# Substitutions in a minibinder for geranylgeranylglyceryl phosphate synthase

The target is geranylgeranylglyceryl phosphate synthase from Flavobacteriales.

Target sequence: MKILEYIRQAKKEQRKLLAILIDPDKISNTDVLISSLKSYPPDLIFIGGSSVEKSQFDLVIEAIYKNNICPVIIFPGDHKQVSDYSDAILLLSLISGRNPEYLIGQHVKAAQTLERYNGDVIPTSYVLVNGFQRTSVQEISQTEPLNPNDIDLIVDTVIAGKLMGHQLHYLEAGSGAKKSIPSLVIKSVSACSPHPIIVGGGIRDIETARDIWQAGADVIVVGNGFEDRPSLLEELLGSRS

Starting binder: WYMLMLRNVAKDLFAKYKASGKKDPRLDQLFQDVMDAYDAFKANGETADDEEDVLDAMEDFATRYLQ

Computed backbone of the complex, before any changes:
Amino acid sequence: MKILEYIRQAKKEQRKLLAILIDPDKISNTDVLISSLKSYPPDLIFIGGSSVEKSQFDLVIEAIYKNNICPVIIFPGDHKQVSDYSDAILLLSLISGRNPEYLIGQHVKAAQTLERYNGDVIPTSYVLVNGFQRTSVQEISQTEPLNPNDIDLIVDTVIAGKLMGHQLHYLEAGSGAKKSIPSLVIKSVSACSPHPIIVGGGIRDIETARDIWQAGADVIVVGNGFEDRPSLLEELLGSRS
Amino acid sequence: WYMLMLRNVAKDLFAKYKASGKKDPRLDQLFQDVMDAYDAFKANGETADDEEDVLDAMEDFATRYLQ
Repeated sequence: MKILEYIRQAKKEQRKLLAILIDPDKISNTDVLISSLKSYPPDLIFIGGSSVEKSQFDLVIEAIYKNNICPVIIFPGDHKQVSDYSDAILLLSLISGRNPEYLIGQHVKAAQTLERYNGDVIPTSYVLVNGFQRTSVQEISQTEPLNPNDIDLIVDTVIAGKLMGHQLHYLEAGSGAKKSIPSLVIKSVSACSPHPIIVGGGIRDIETARDIWQAGADVIVVGNGFEDRPSLLEELLGSRS
Repeated sequence: WYMLMLRNVAKDLFAKYKASGKKDPRLDQLFQDVMDAYDAFKANGETADDEEDVLDAMEDFATRYLQ
């Protein structure tokens, strides 16, 4: 089954999914990681999202994929993070910003590689939502996150992504975020698009995860922190119902 | 991913600055501050405090670059 169809079917069944994001740059012992994942298998594994060397990326993703734990999805940090030891790749467009490199430029650089890729290539809205105030950063980068209180802009951004053909909406608070995506934002996005919603950033306890799933997220993404807290992973898996 | 994206923006802009032939030691130092803050962010497990340090360093670099 194609991974996009798996996620869509879970949404239809109101079955909530847990994804674990693995940063290959932080993995020193793949055997320990795989043992943990086998003990508490997530619904999905996301791999990538860092400036890791290609060789380390390839080493980690192959080890995980060959153990057949669950679907493996590439969350690319750049256009070079592609491996056939995976089931899908998120083709991320940073639509919260206006920087052409992150809207389409990376895709052009990866076009031939993605054309030959054996898994699912999934067009994905990547929407940063965080309330900070770095004006010069915004001007120079055109990547500043949307204000979580600007519901109209967030909704219009997601609608535009839907109309452009994006099949998933990834709402991101940031890996270091103190707060997760607010429930009102998630509810508002859920109301404006039929496509599955992925939420990441700032999810550090079961109560937050439940609120996010209740608000309309179809997938939540938690980082490597589960290795230090296996009871958290067990609790998250048990709370999906 | 956002911090990596900002780090890459800084690298691209610094490369343009170097290619221009301009000499601005303050900008050189501010670029290094961004790289150092990003490296610390990754090394320390992507904490909220280190994220703020990357954003602050990037703001200082961006402010100088725009002058």

All structures and binding effects here are computed, and only experiments could confirm them.

## 1. What does L to M at position 13 do?

Prediction: The substitution is expected to weaken binding sharply. Binder L13 rests against target I140, whereas the variant cannot be placed reliably. Branched leucine may fit this hydrophobic spot better than flexible methionine.

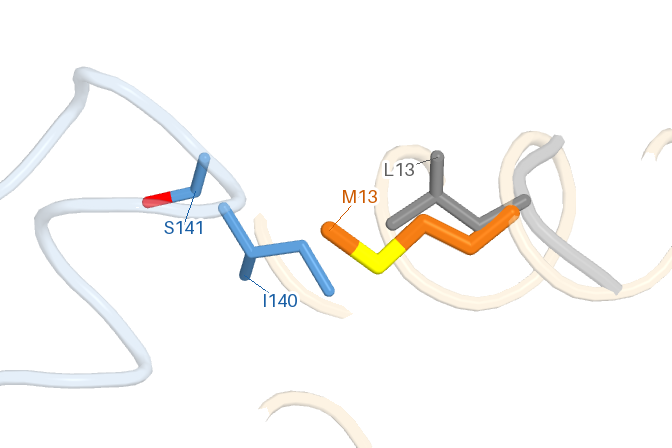
L to M at position 13, overlaid on the earlier pose near target I140 and S141, with the old side chain gray, the new orange and target residues blue. The close-ups each come from a single predicted structure, whose polar contacts are dashed; a bond that most other predictions lack is treated as absent in the text.

## 2. What about L to F at position 55?

Prediction: Modelled binding is essentially unchanged, so leucine stays. Both side chains lie against target F132 and R134, suggesting that either large hydrophobic group can cover this patch. Binder E59 also picks up a contact with target V137.

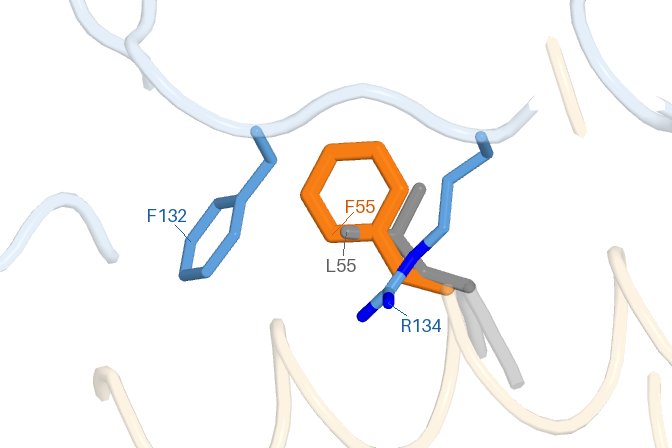
L to F at position 55, beside target F132 and R134.

## 3. What follows from L to R at position 4, Y to F at 38 and E to D at 46?

Prediction: Much weaker binding is expected. Binder L4 touches target S50, S51 and G77, and binder Y38 grazes target S51. Binder E46 forms a salt bridge with target K26 and a hydrogen bond with target S175, which shorter aspartate might not reach. The variant's placement is uncertain, and no substitution can be singled out.

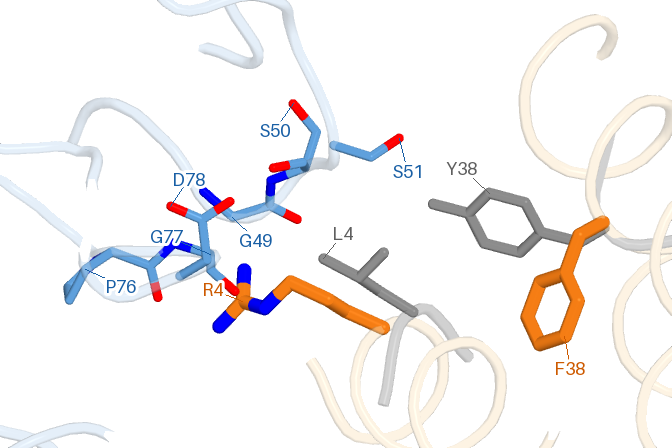
L to R at position 4 and Y to F at 38, overlaid near target S50, S51 and G77.

## 4. How do L to Q at position 55 and A to E at 62 fare?

Prediction: The pair is predicted to weaken binding. Binder L55 covers target F132 and R134, while binder A62 sits against target S136 and I140. Polar replacements may suit these partly hydrophobic sites poorly, though no dependable structure shows this.

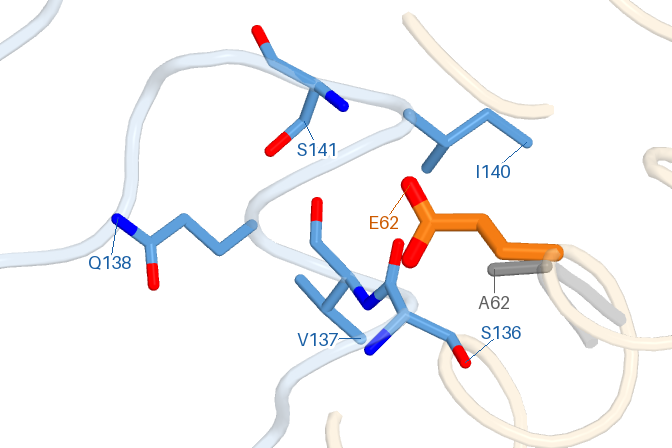
A to E at position 62, superimposed near target S136 and I140.

## 5. What happens with L to Y at position 4, M to R at 5 and L to G at 6?

Prediction: Computed binding weakens greatly, and the binder's placement becomes unclear. Beforehand, binder L4 meets the target loop around S50, M5 meets target L94, Y102 and T143, and L6 meets target V137. Arginine could bury a charge, and glycine could loosen the first helix.

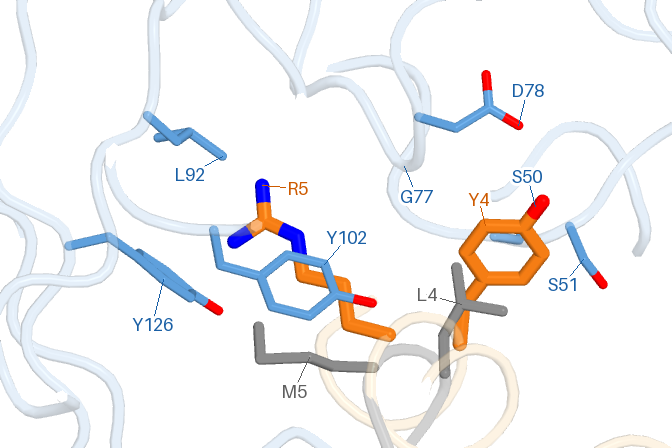
L to Y at position 4 and M to R at 5, overlaid near target S50, Y102 and Y126.

## 6. What about F to M at position 41, E to Y at 46 and L to P at 55?

Prediction: This variant is predicted to weaken binding severely. Binder F41 only brushes target S175, but replacing E46 removes the charge paired with target K26. Proline may also distort the third helix where it meets target F132. Without a trustworthy pose, these remain inferences.

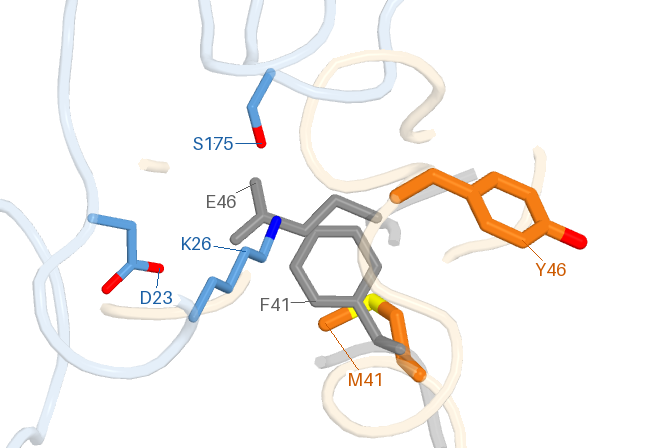
E to Y at position 46 and F to M at 41, superimposed near target D23, K26 and S175.

## 7. What does A to N at position 62 do?

Prediction: Predicted binding weakens steeply. Binder A62 tucks against target S136 and I140, and the variant finds no clear placement. Together with variant 4, this suggests little tolerance here for a larger polar group.

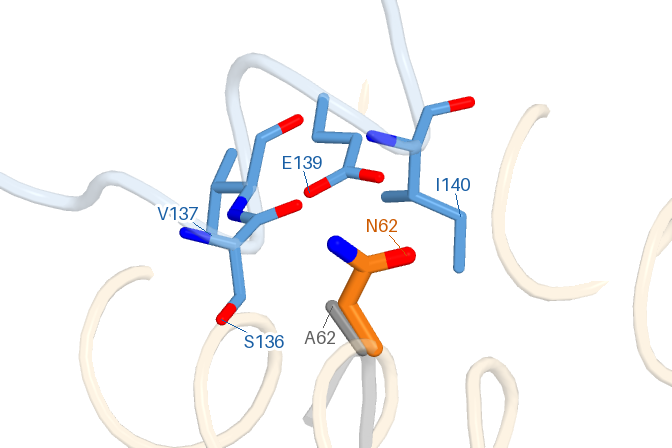
A to N at position 62, overlaid near target S136 and I140.

## 8. How do L to S at position 6, L to F at 13 and L to A at 55 fare?

Prediction: Together they are expected to weaken binding greatly. These binder leucines contact target V137, I140 and F132, respectively. Shrinking two and enlarging the other may spoil the hydrophobic fit, but the new contacts are unresolved.

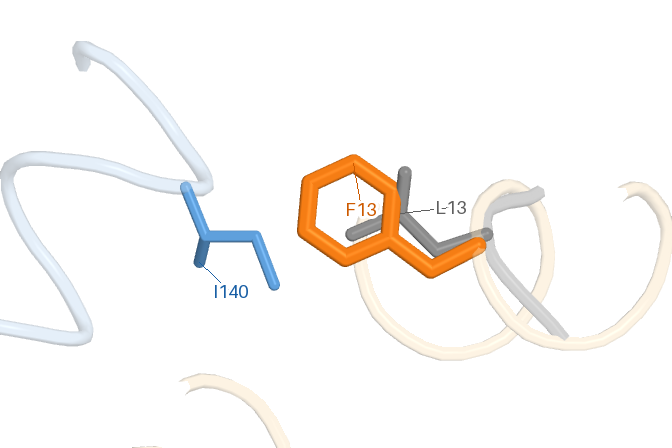
L to F at position 13, superimposed beside target I140.

## 9. What happens with E to R at position 51?

Prediction: The substitution is predicted to strengthen binding, giving the best design so far. Binder E51 touches only target G176. Arginine also reaches target F132 and A177 and hydrogen-bonds to the S175 backbone, while binder F41 settles against that serine. The likely advantage is a long side chain that can donate hydrogen bonds to a loop's backbone oxygens.

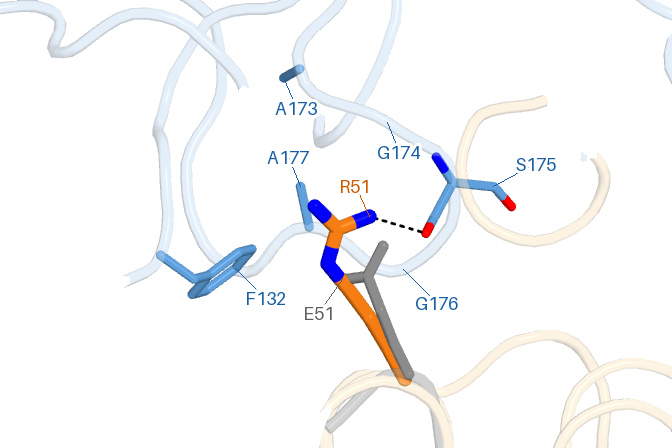
E to R at position 51, beside target F132, S175, G176 and A177.

## 10. What follows from Y to H at position 65 and L to V at 66?

Prediction: Binding is predicted to be far weaker than for the best design so far. Binder Y65 has no lasting target contact, while L66 lies against target S136, E139 and I140. Valine is shorter and less suited to helices, which may matter, although the variant cannot be positioned with confidence.

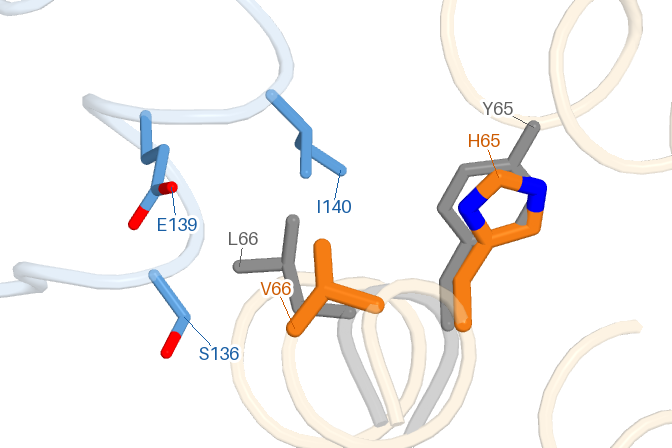
L to V at position 66 and Y to H at 65, overlaid near target S136, E139 and I140.

## 11. What about L to Q at position 6, R to W at 51 and M to Q at 58?

Prediction: Modelled binding weakens drastically, leaving no reliable pose. Tryptophan probably cannot reproduce binder R51's hydrogen bond to the target S175 backbone. The glutamines also add polarity near target V137, which binder L6 contacts and M58 skims.

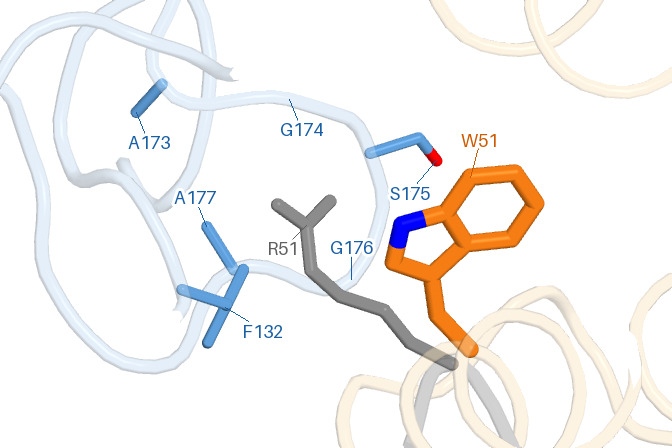
R to W at position 51, superimposed near target F132, S175 and G176.

## 12. What does E to S at position 46 do?

Prediction: A large loss of binding strength is expected. Although close to negatively charged target D23, binder E46 pairs with target K26 and hydrogen-bonds to target S175 and N224. The variant's contacts are uncertain, but short, neutral serine probably cannot maintain this network.

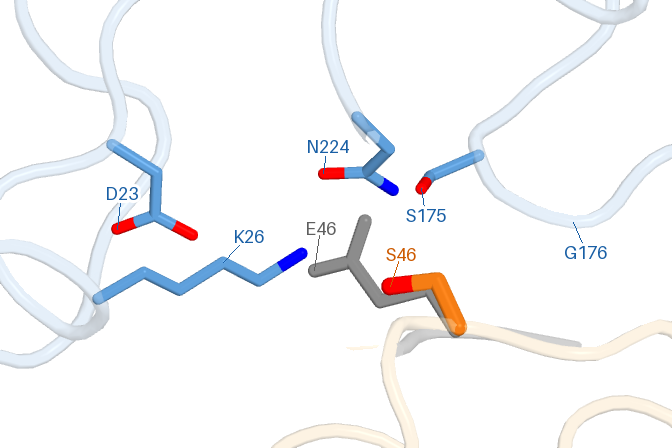
E to S at position 46, overlaid near target D23, K26, S175 and N224.

## 13. How do W to M at position 1 and L to H at 13 fare?

Prediction: They are predicted to strengthen binding, and both carry forward. Binder M1 retains tryptophan's contacts with target F75 and Y126, trading target L94, Y102 and a P76 backbone hydrogen bond for G77 and L92. Binder M5 shifts from target T143 to Y126, and binder H13 still touches target I140. Flexible methionine may suit the hydrophobic pocket, but either substitution could account for the gain.

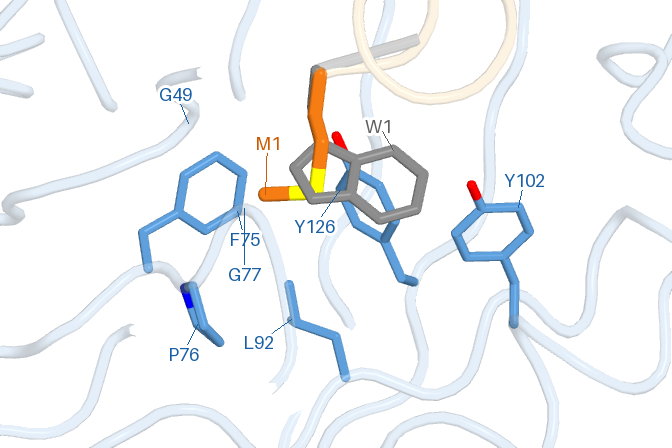
W to M at position 1, among target F75, G77, L92 and Y126.

## 14. What happens with Y to I at position 2 and D to E at 28?

Prediction: Computed binding stays about level, and neither substitution is kept. Binder I2 preserves contacts with target L128 and T143 and exchanges P145 for F132. Binder L6 gains target F132 while M5 loses target L94, changes that may offset each other. Position 28 makes no consistent target contact in either form.

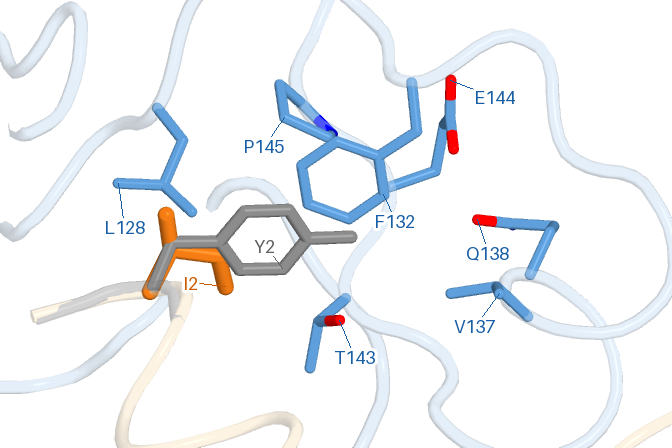
Y to I at position 2, beside target L128, F132, T143 and P145.

## 15. What about D to E at position 28 alone?

Prediction: It is predicted to weaken binding sharply. Binder D28 has no persistent target partner, and the variant has no dependable placement. The contacts explain neither this loss nor why the substitution is tolerated alongside I2.

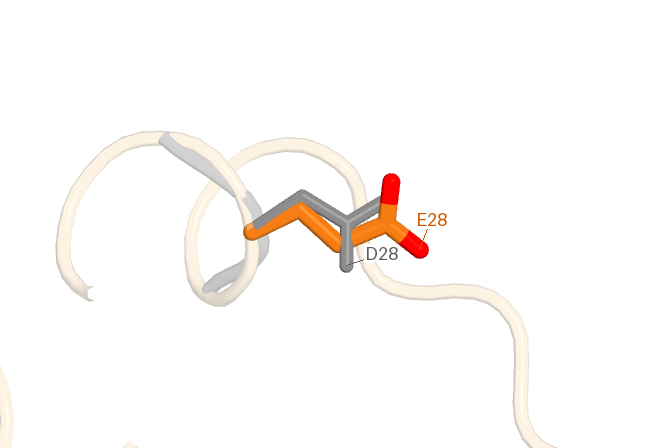
D to E at position 28, overlaid on the earlier pose, with no target residue close enough to draw.

## 16. What follows from M to I at position 5, M to Y at 58 and A to S at 62?

Prediction: Far weaker binding is expected. Binder M5 reaches target L94, Y102 and Y126, while binder M58 and A62 both meet target I140. Branching, bulk or polarity could each disturb the fit, but the uncertain structure cannot distinguish them.

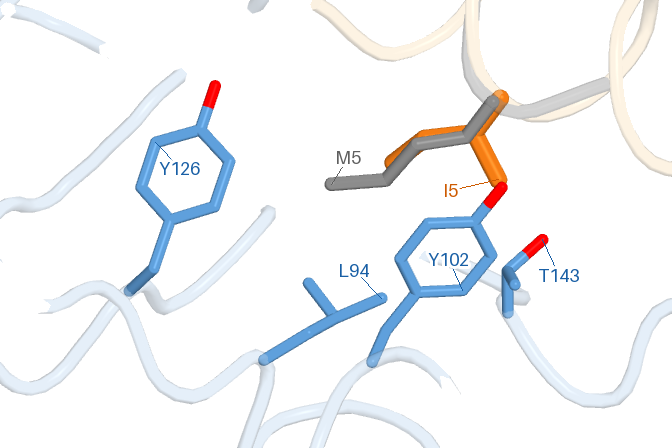
M to I at position 5, superimposed near target L94, Y102 and Y126.

## 17. What does L to S at position 55 do?

Prediction: Modelled binding weakens severely, and no convincing pose emerges. Serine is probably too small and polar to cover target F132 and R134 as leucine does. That reading fits the tolerance of phenylalanine and the losses in variants carrying glutamine, proline or alanine here.

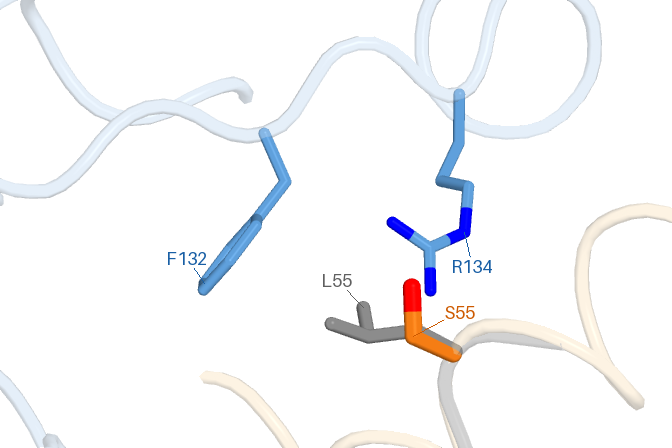
L to S at position 55, overlaid beside target F132 and R134.

## 18. How do Y to I at position 2, P to A at 25 and D to N at 53 fare?

Prediction: The combination is predicted to strengthen binding and is kept. Binder I2 retains target L128 and trades T143 and P145 for Y126 and F132. Binder M1 gains target P76, L6 gains target F132, and R51 hydrogen-bonds to the target G131 backbone. Meanwhile, binder M5 loses target Y126, and E46 loses contacts with target K26 and G176.

Positions 25 and 53 make no stable target contact before or after. Since I2 brings no net gain in variant 14, they may help indirectly, but no substitution is isolated.

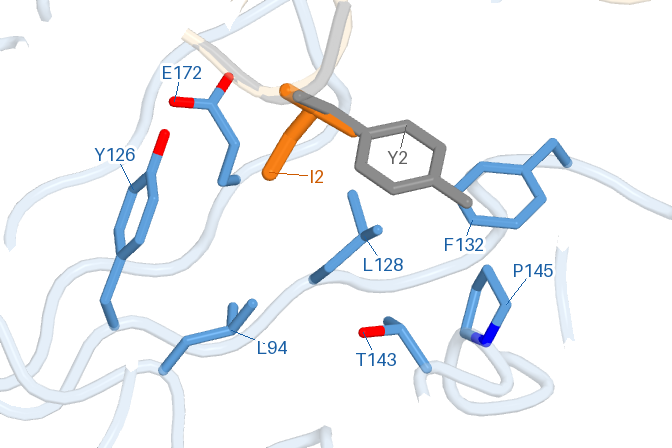
Y to I at position 2, among target Y126, L128 and F132.

## Which design comes out best?

Variant 18 is the overall best and is predicted to bind far more strongly than the starting binder. It carries the new residues M1, I2, H13, A25, R51 and N53.

Final binder: MIMLMLRNVAKDHFAKYKASGKKDARLDQLFQDVMDAYDAFKANGETADDRENVLDAMEDFATRYLQ

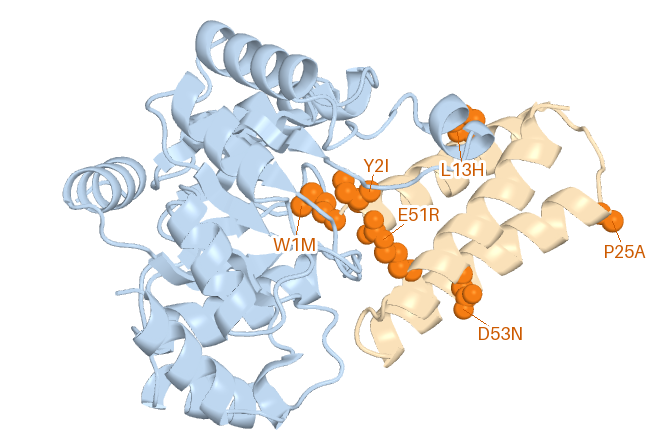
The whole final complex, with the target pale blue, the binder pale orange and side chains that differ from the start as orange spheres.

## What does this target want from a binder?

The predictions favor hydrophobic side chains at binder positions 1, 2, 5 and 6, facing target F75, L92, L94, Y126, L128, F132 and V137. They also favor a large hydrophobic residue at 55, against target F132 and R134, and small alanine at 62, beside target I140. Position 13 is selective: leucine and histidine appear in favored designs, while methionine fares poorly.

Among polar contacts, the models prefer arginine at binder position 51 and glutamate at 46, both hydrogen-bonding to the target loop around S175. Binder E52 and D56 pair with target R134, K42 pairs with target D23, and E59 and T63 hydrogen-bond to target S136, though no variant tests these five.

The predictions argue against shortening binder E46, putting a small polar residue at 55, or placing a larger polar one at 62. Even a conservative substitution away from the interface, as at position 28, can greatly weaken predicted binding.